# Designing an antibody Fv against an Enterococcus HicA toxin

The target is an Enterococcus HicA family toxin, from a type II toxin-antitoxin system.

Target sequence: MVKNDKLYDKIKRSPNNTSFIDLKKLLEYYGFIVKNRTGGSHYTVTHPKIDFPIKPLAKHSPVKRPYVKDFLNWIDEVKED

Starting Fv: VH: QVQLTESGPGLVAPSQSLSITCTVSGFSLTTLRVHWVRQPPGKGLEWLVVIYSDDTKYYNSALKSRLSISKDNSKSQVFLKMNSLQTDDTAMYYCARFGRNYYWGQGTTLTVSS VL: DIELTQSPATLSVTPGDSVSLSCRASQSIEKRLHWYQQKSHESPRLLIKYASTLMSGIPSRFSGSGSGTDFTLSINSVETEDFGMYFCQQSLNYPLTFGGGTKLEIK

Predicted starting complex, target first:
């Protein structure tokens, strides 16, 4: 588990340059479960406490900006709620 | 203490527009999303729209052409607008927050009648 | 859109009876199914989240089960305060959708 508020700030400042590994670390730090259920290139992202709509995360670096933006919003909800 | 409170015009003529406000307290619109759901009298619930903290929006596609949603973070208010009202838009309108706990407002009734 | 079909539409019972309400989804929604109670002139009240997680303050006579497409809300020994409408709701995808409801009424 990665514990790093600096990683959050880094990703928020530069969402176009976010690696899959960094985003996965940040999600896991906030309690998200990031799993590859089928062995392919896509991961599922879930949280045990807050129900988010299904959104696949492709194993691709850099992660596409719309996905980075969406997952930062999810992280913000977990932090606030 | 999380609270959501809806306010609106009550009675509106057909073809007019609805504008209703959700005032929230106990949480921030800068971090948490808000949903709108309606319920016609004696009938089930219909989800309308959600607005996220960053203004990302998802609409019920059946109503998307007539709906808009916006918010004012500093006033803790979310605004729902619906155009071209018809009598079957008569319903109770709720705003809600679906997080770790679910919070619903008390609802505001809209009657569309000539 | 994911359709939820609730059955029966109406369930007439005597207090003390145990009942089961059904909700079926048009596609797998995993466990992303939530149950609400709604009494006349009130907002919906969340009873069960994620198919089987009982919410704080909800009596233990309520329970939920199921996964995929078939879900059940059970009430063990119905009390007079339990009469009203029950809705299921899915949260897998937008639009969020609700079942048509089951009315629980006194026989």
């Amino acid at each position: 588990m990665v514990k790093n508020d600096k990683l959050y700030d880094k990703i928020k400042r530069s969402p176009n340059n976010t690696s899959f590994i960094d985003l996965k670390k940040l999600l896991e730090y906030y309690g998200f479960i990031v799993k590859n259920r089928t062995g392919g290139s896509h991961y599922t992202v879930t949280h045990p406490k807050i129900d988010f709509p299904i959104k696949p995360l492709a194993k691709h670096s850099p992660v596409k900006r719309p996905y980075v933006k969406d997952f930062l919003n999810w992280i913000d909800e977990v932090k606030e709620d | 203490q999380v609270q959501l409170t809806e306010s609106g015009p009550g009675l509106v003529a057909p073809s007019q527009s609805l504008s209703i406000t959700c005032t929230v307290s106990g949480f921030s619109l800068t971090t948490l999303r808000v949903h709108w759901v309606r319920q016609p009298p004696g009938k089930g619930l219909e989800w309308l729209v959600v607005i996220y903290s960053d203004d990302t929006k998802y609409y019920n596609s059946a109503l998307k052409s007539r709906l808009s949603i916006s918010k004012d973070n500093s006033k803790s208010q979310v605004f729902l607008k619906m155009n071209s009202l018809q009598t079957d838009d008569t319903a109770m309108y709720y705003c809600a927050r679906f997080g770790r706990n679910y919070y619903w407002g008390q609802g505001t009734t809209l009657t569309v009648s000539s | 859109d994911i359709e939820l079909t609730q059955s029966p539409a109406t369930l007439s019972v005597t207090p003390g009876d145990s009942v089961s309400l059904s909700c079926r989804a048009s596609q797998s929604i995993e466990k992303r199914l939530h149950w609400y109670q709604q009494k006349s002139h009130e907002s919906p009240r969340l009873l069960i989240k994620y198919a089987s997680t009982l919410m704080s303050g909800i009596p233990s006579r309520f329970s939920g089960s199921g996964s995929g497409t078939d879900f059940t809300l059970s009430i063990n020994s119905v009390e007079t305060e339990d009469f009203g409408m029950y809705f299921c709701q899915q949260s897998l995808n937008y639009p969020l959708t609700f079942g048509g409801g089951t009315k629980l009424e006194i026989k």

The site spans a loop and adjoining residue (Lys49 to Ile54), a helix (Lys69 to Glu80) and the terminal Asp81. Binder residues are marked HC (heavy chain) or LC (light chain) and numbered sequentially along each chain; unmarked residues are the target's.

All structures and binding changes here are computed, not measured. Each variant is compared with the baseline, the best design so far.

## Variant 1

Problem: Would dropping HC G99Y/HC R100K/LC Y50L/LC Y94F mean missing a better binder?

Solution: No, predicted binding falls sharply, and no reliable pose emerges. In the baseline, HC Arg100 (CDR-H3) packs against Lys49, Ile50 and Asp81, LC Tyr50 (CDR-L2) hydrogen-bonds to the loop backbone, and LC Tyr94 (CDR-L3) rests on Pro53. Leucine cannot make those side-chain bonds, but no single edit can be blamed.

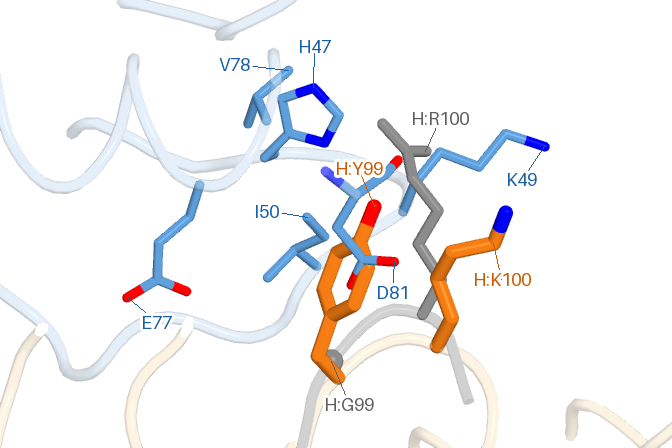
HC R100K/HC G99Y overlaid on the baseline pose near Lys49, Ile50 and Asp81, with old side chains gray, new ones orange and target residues blue. Each close-up shows one of several predicted models, with close polar atoms joined by dashes; a bond that most other predictions lack is treated as absent in the text.

## Variant 2

Problem: Is LC L92T a good or bad idea for binding?

Solution: Neither; predicted binding holds steady. Threonine keeps this CDR-L3 position's packing and backbone hydrogen bond with Ile54, suggesting leucine is not essential. The baseline stays.

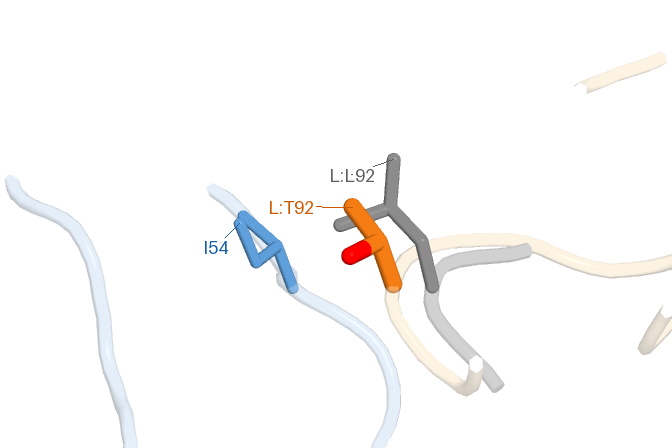
LC L92T beside Ile54.

## Variant 3

Problem: Would HC R100K/LC R32L/LC H34R/LC L92M make binding worse or better?

Solution: Far worse, by prediction, with no dependable pose. In CDR-L1, LC Arg32 normally forms a salt bridge with Asp51 and LC His34 hydrogen-bonds to it. Disturbing both may be costly, though the other edits could contribute.

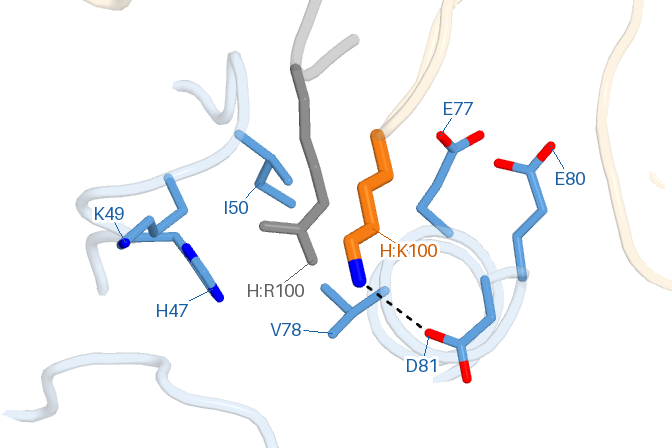
HC R100K near Lys49, Ile50 and Asp81.

## Variant 4

Problem: How would HC D54A/HC R97S/HC R100H/LC Y50S change the interaction?

Solution: It is predicted to weaken it greatly, leaving the pose uncertain. The edits remove the charges that pair HC Asp54 (CDR-H2) with Lys69 and HC Arg97 (CDR-H3) with Asp81, and shorten two loop-contacting side chains. Their effects cannot be separated.

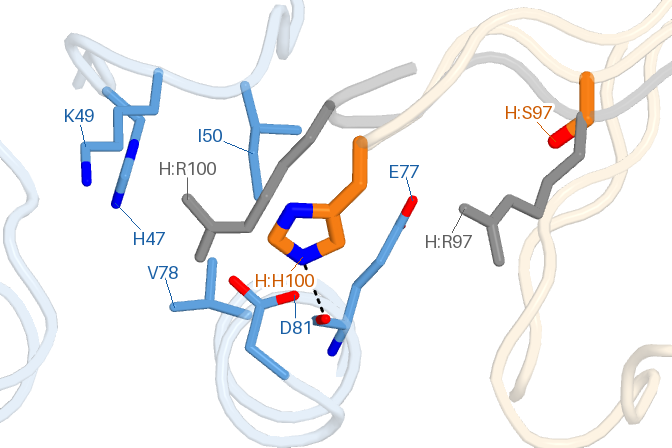
HC R100H/HC R97S near Lys49, Ile50 and Asp81.

## Variant 5

Problem: Is HC T31Y going to bind worse?

Solution: No, it is predicted to bind better and becomes the baseline. Both residues at this CDR-H1 position pack against Glu80; the aromatic ring plausibly offers a broader surface.

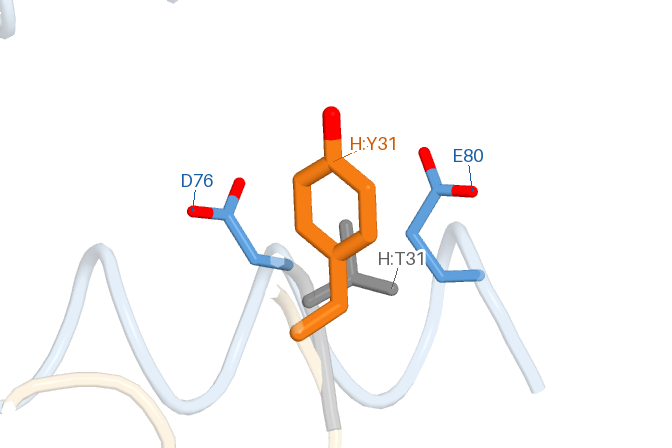
HC T31Y near Asp76 and Glu80.

## Variant 6

Problem: Is HC Y102N a stronger binder than the baseline?

Solution: No, it is predicted to be weaker. HC Tyr102 in CDR-H3 only grazes Asp51, and the shorter asparagine makes no consistent contact. The ring may also support neighbouring residues.

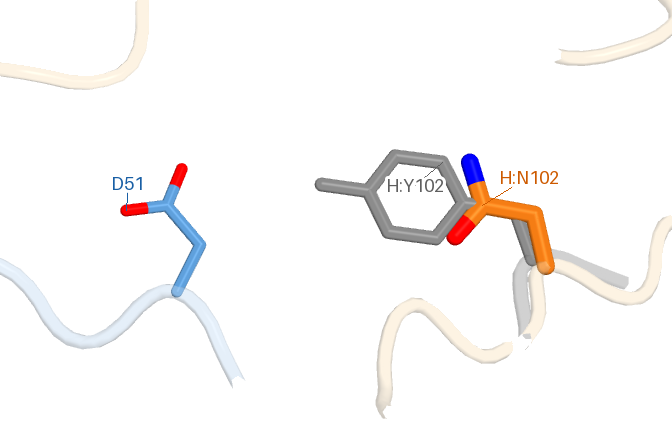
HC Y102N near Asp51.

## Variant 7

Problem: Would discarding HC Y52K mean losing a better binder?

Solution: No, predicted binding drops steeply, without a reliable pose. HC Tyr52 in CDR-H2 merely brushes Pro53 and Glu77, so its contacts do not explain the size of the loss.

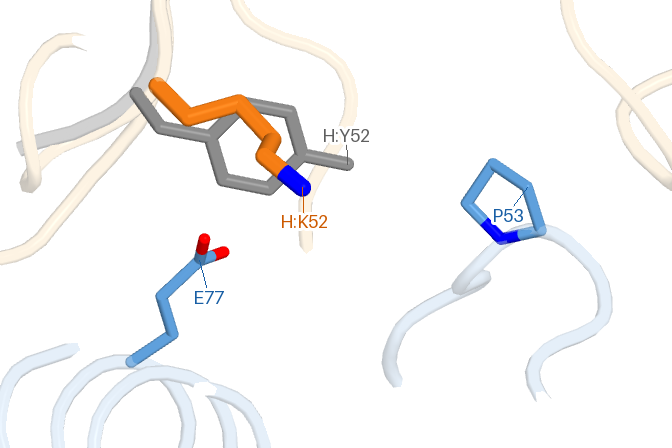
HC Y52K overlaid on the baseline pose near Pro53 and Glu77.

## Variant 8

Problem: Is HC L32N/HC R33K/HC Y102F/LC Y50F a good or bad idea?

Solution: Predicted binding drops sharply, and no pose is convincing. In the baseline's CDR-H1, HC Leu32 packs on Glu77, while HC Arg33 links Glu77, Phe52 and the Asp51 backbone. Lysine may not reproduce that network, and both tyrosines also lose their hydroxyls.

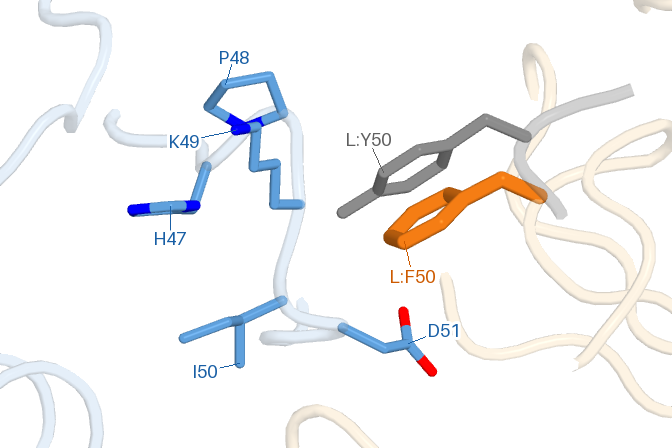
LC Y50F beside the target stretch from His47 to Asp51.

## Variant 9

Problem: Would HC Y31T/LC E30L/LC M55V/LC L92Y bind worse or better?

Solution: The prediction is far worse. HC Thr31 gains a hydrogen bond to Glu80 but undoes an earlier improvement. LC Tyr92 keeps the Ile54 contacts, LC Leu30 (CDR-L1) grazes Ile54, and LC Val55 (CDR-L2) stays clear. Elsewhere, HC Tyr102 engages Asp51, but hydrogen bonds to the backbone of His47, Lys49 and Val78 vanish. The cause is not isolated.

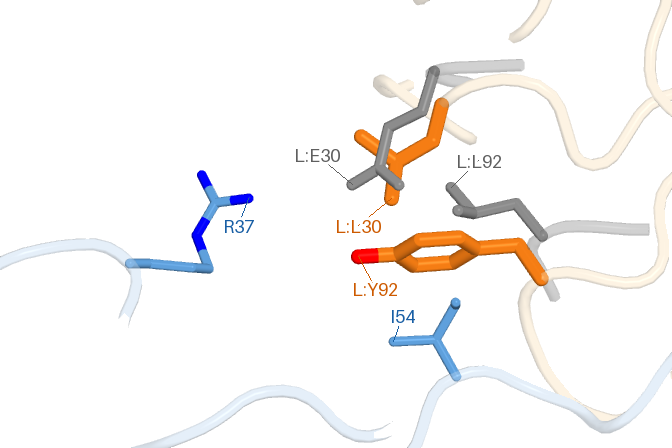
LC L92Y/LC E30L near Arg37 and Ile54.

## Variant 10

Problem: How would HC G99P change the interaction?

Solution: It is expected to weaken it severely, with no trustworthy pose. HC Gly99 in CDR-H3 lies close to Lys49, Ile50 and Asp81. Proline adds bulk and rigidity, which may fit poorly here.

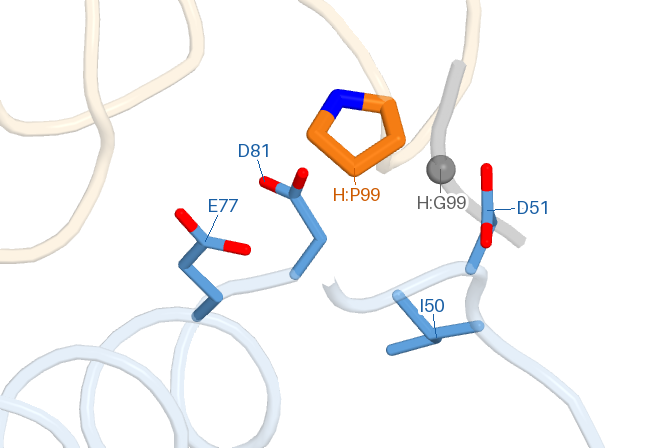
HC G99P near Ile50, Asp51, Glu77 and Asp81.

## Variant 11

Problem: Is HC L32K/HC D54W/HC F98L/LC N93I going to bind worse?

Solution: No, it is predicted to bind better, and all four edits carry forward. HC Lys32 keeps the Glu77 packing and adds a salt bridge to Asp81 and hydrogen bonds to the Glu77 and Glu80 backbones, suiting this acidic patch. HC Arg97 loses its own bridge to Asp81.

HC Trp54 gives up the Lys69 salt bridge but removes a negative charge near Asp70. It packs across Lys12, Lys69, Leu72, Asn73 and Asp76, hydrogen-bonding to the last two. Nearby, HC Tyr52 and HC Ser53 gain helix contacts. HC Leu98 (CDR-H3) and LC Ile93 (CDR-L3) touch the target only lightly. Credit belongs to the set.

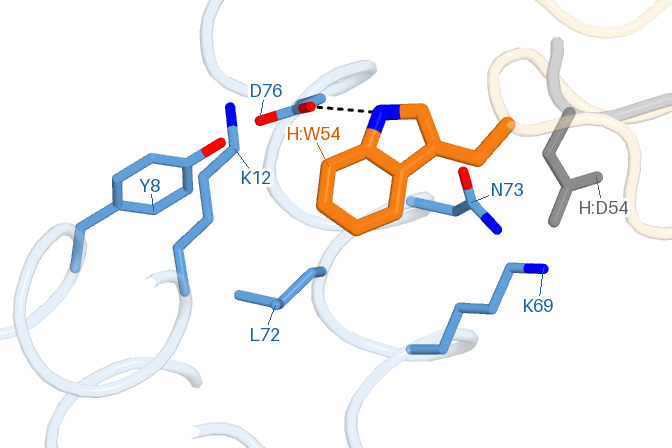
HC D54W near Lys12, Lys69, Leu72, Asn73 and Asp76.

## Variant 12

Problem: Is HC Y102N stronger than this new baseline?

Solution: No, it is again predicted to be weaker. HC Tyr102 now packs on and hydrogen-bonds to Asp51. Asparagine loses both contacts, probably because it cannot reach.

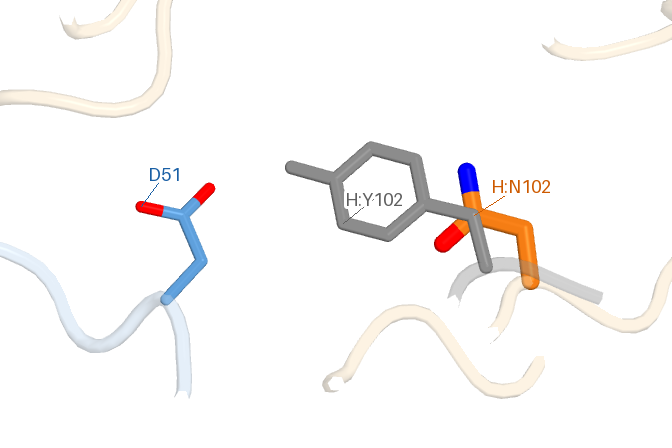
HC Y102N beside Asp51.

## Variant 13

Problem: Would leaving out LC E30L mean missing a better binder?

Solution: Yes, it is predicted to bind better and becomes the baseline. Glutamate has no lasting contact, and leucine just grazes Arg37, so contacts explain little. Shedding negative charge may help near an acidic site. The edit's presence in variant 9 shows how a combination can hide a gain.

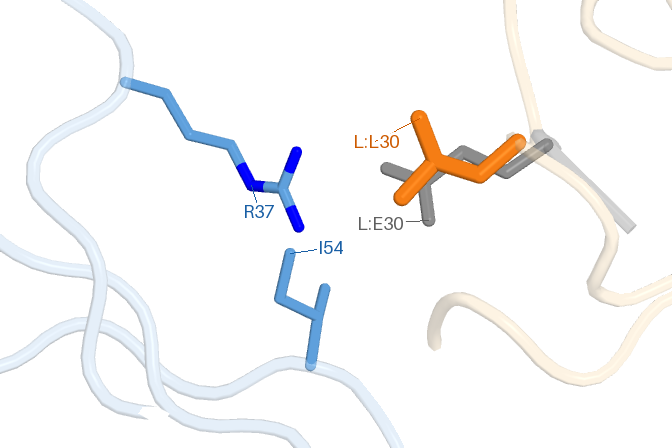
LC E30L near Arg37 and Ile54.

## Variant 14

Problem: Is HC G99P/LC H34F/LC Y50F/LC I93R a good or bad idea?

Solution: Bad; predicted binding drops. HC Pro99 loses glycine's backbone hydrogen bond with Asp51, and LC Phe34 replaces histidine's bond to Asp51 with packing. LC Phe50 packs more widely along the loop and LC Arg93 meets Ile54, but added packing apparently does not compensate.

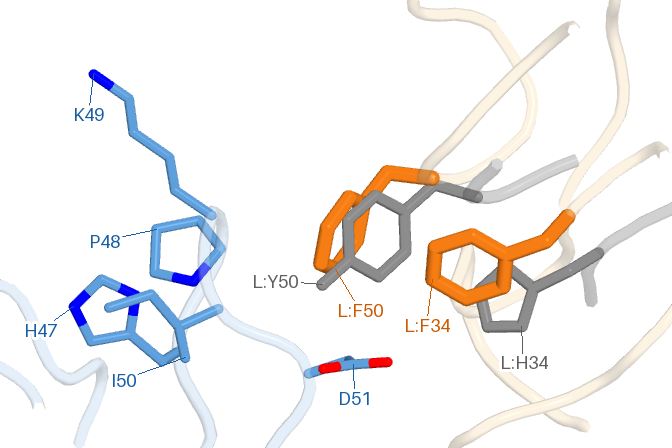
LC Y50F/LC H34F beside the target stretch from His47 to Asp51.

## Variant 15

Problem: Would LC T53E make binding worse or better?

Solution: Neither, by prediction, so the baseline stays. This CDR-L2 position makes no persistent contact with either side chain.

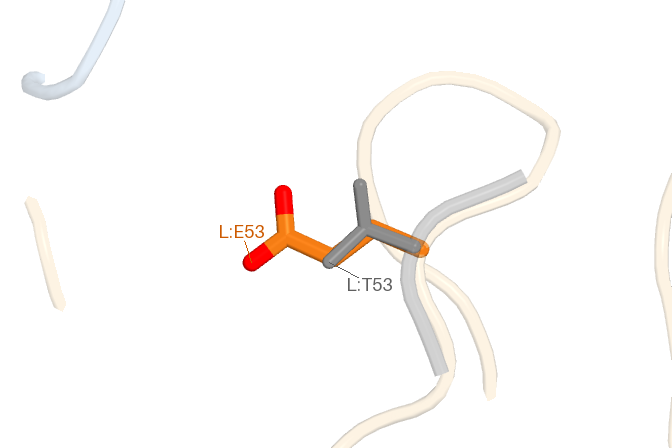
LC T53E, with no target residue close enough to draw.

## Variant 16

Problem: How would HC R33S/HC L98F/LC S91N/LC L92K change the interaction?

Solution: It is predicted to weaken it greatly, and the pose shifts. HC Ser33 hydrogen-bonds to Glu77 but loses arginine's salt bridge and loop contacts, while HC Phe98 only brushes Glu77. In CDR-L3, LC Asn91 trades a hydrogen bond to Asp51 for packing, and LC Lys92 leaves Ile54. These losses together probably loosen the hold on the loop.

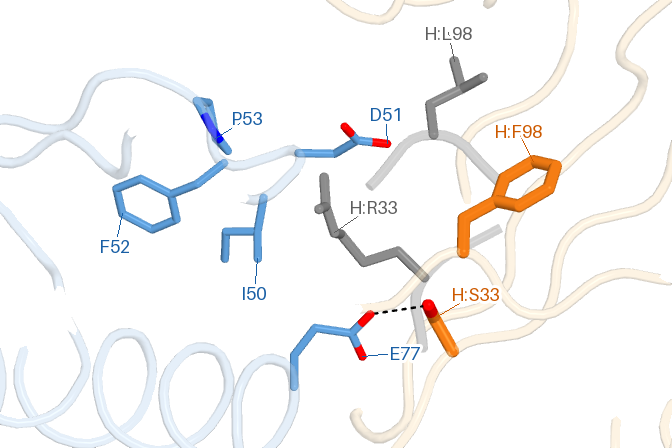
HC R33S/HC L98F near Asp51, Phe52, Pro53 and Glu77.

## The best design

Variant 13 is the best overall, carrying HC T31Y/HC L32K/HC D54W/HC F98L/LC E30L/LC N93I. It is predicted to bind far better than the start, with a confidently modelled interface.

Final Fv: VH: QVQLTESGPGLVAPSQSLSITCTVSGFSLTYKRVHWVRQPPGKGLEWLVVIYSWDTKYYNSALKSRLSISKDNSKSQVFLKMNSLQTDDTAMYYCARLGRNYYWGQGTTLTVSS VL: DIELTQSPATLSVTPGDSVSLSCRASQSILKRLHWYQQKSHESPRLLIKYASTLMSGIPSRFSGSGSGTDFTLSINSVETEDFGMYFCQQSLIYPLTFGGGTKLEIK

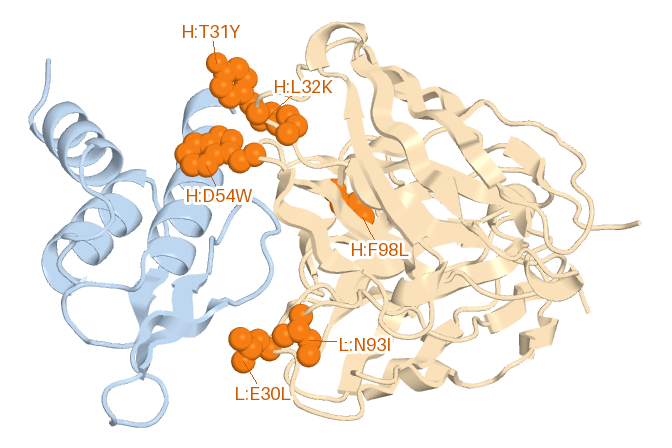
The final complex, with the target pale blue, the binder pale orange and side chains that differ from the start as orange spheres.

## What this target wants

The predictions favor surrounding Asp51 with hydrogen-bond donors and positive charge: LC Arg32, LC His34, LC Ser91, HC Tyr102 and the HC Gly99 backbone. LC Tyr50 and LC Tyr94 pack along the loop, and LC position 92 holds Ile54 with leucine or threonine.

Toward Glu77 and Asp81, they favor basic side chains at HC 32, 33 and 100. Along the helix, they favor aromatics at HC 31, 52 and 54, and at the edge, leucine over glutamate at LC 30. The evidence for HC 32, 33, 54 and 100 comes only from contacts and combined edits.

They disfavor proline at HC 99, lysine at HC 52, asparagine at HC 102, and combinations that strip Asp51 of its polar partners.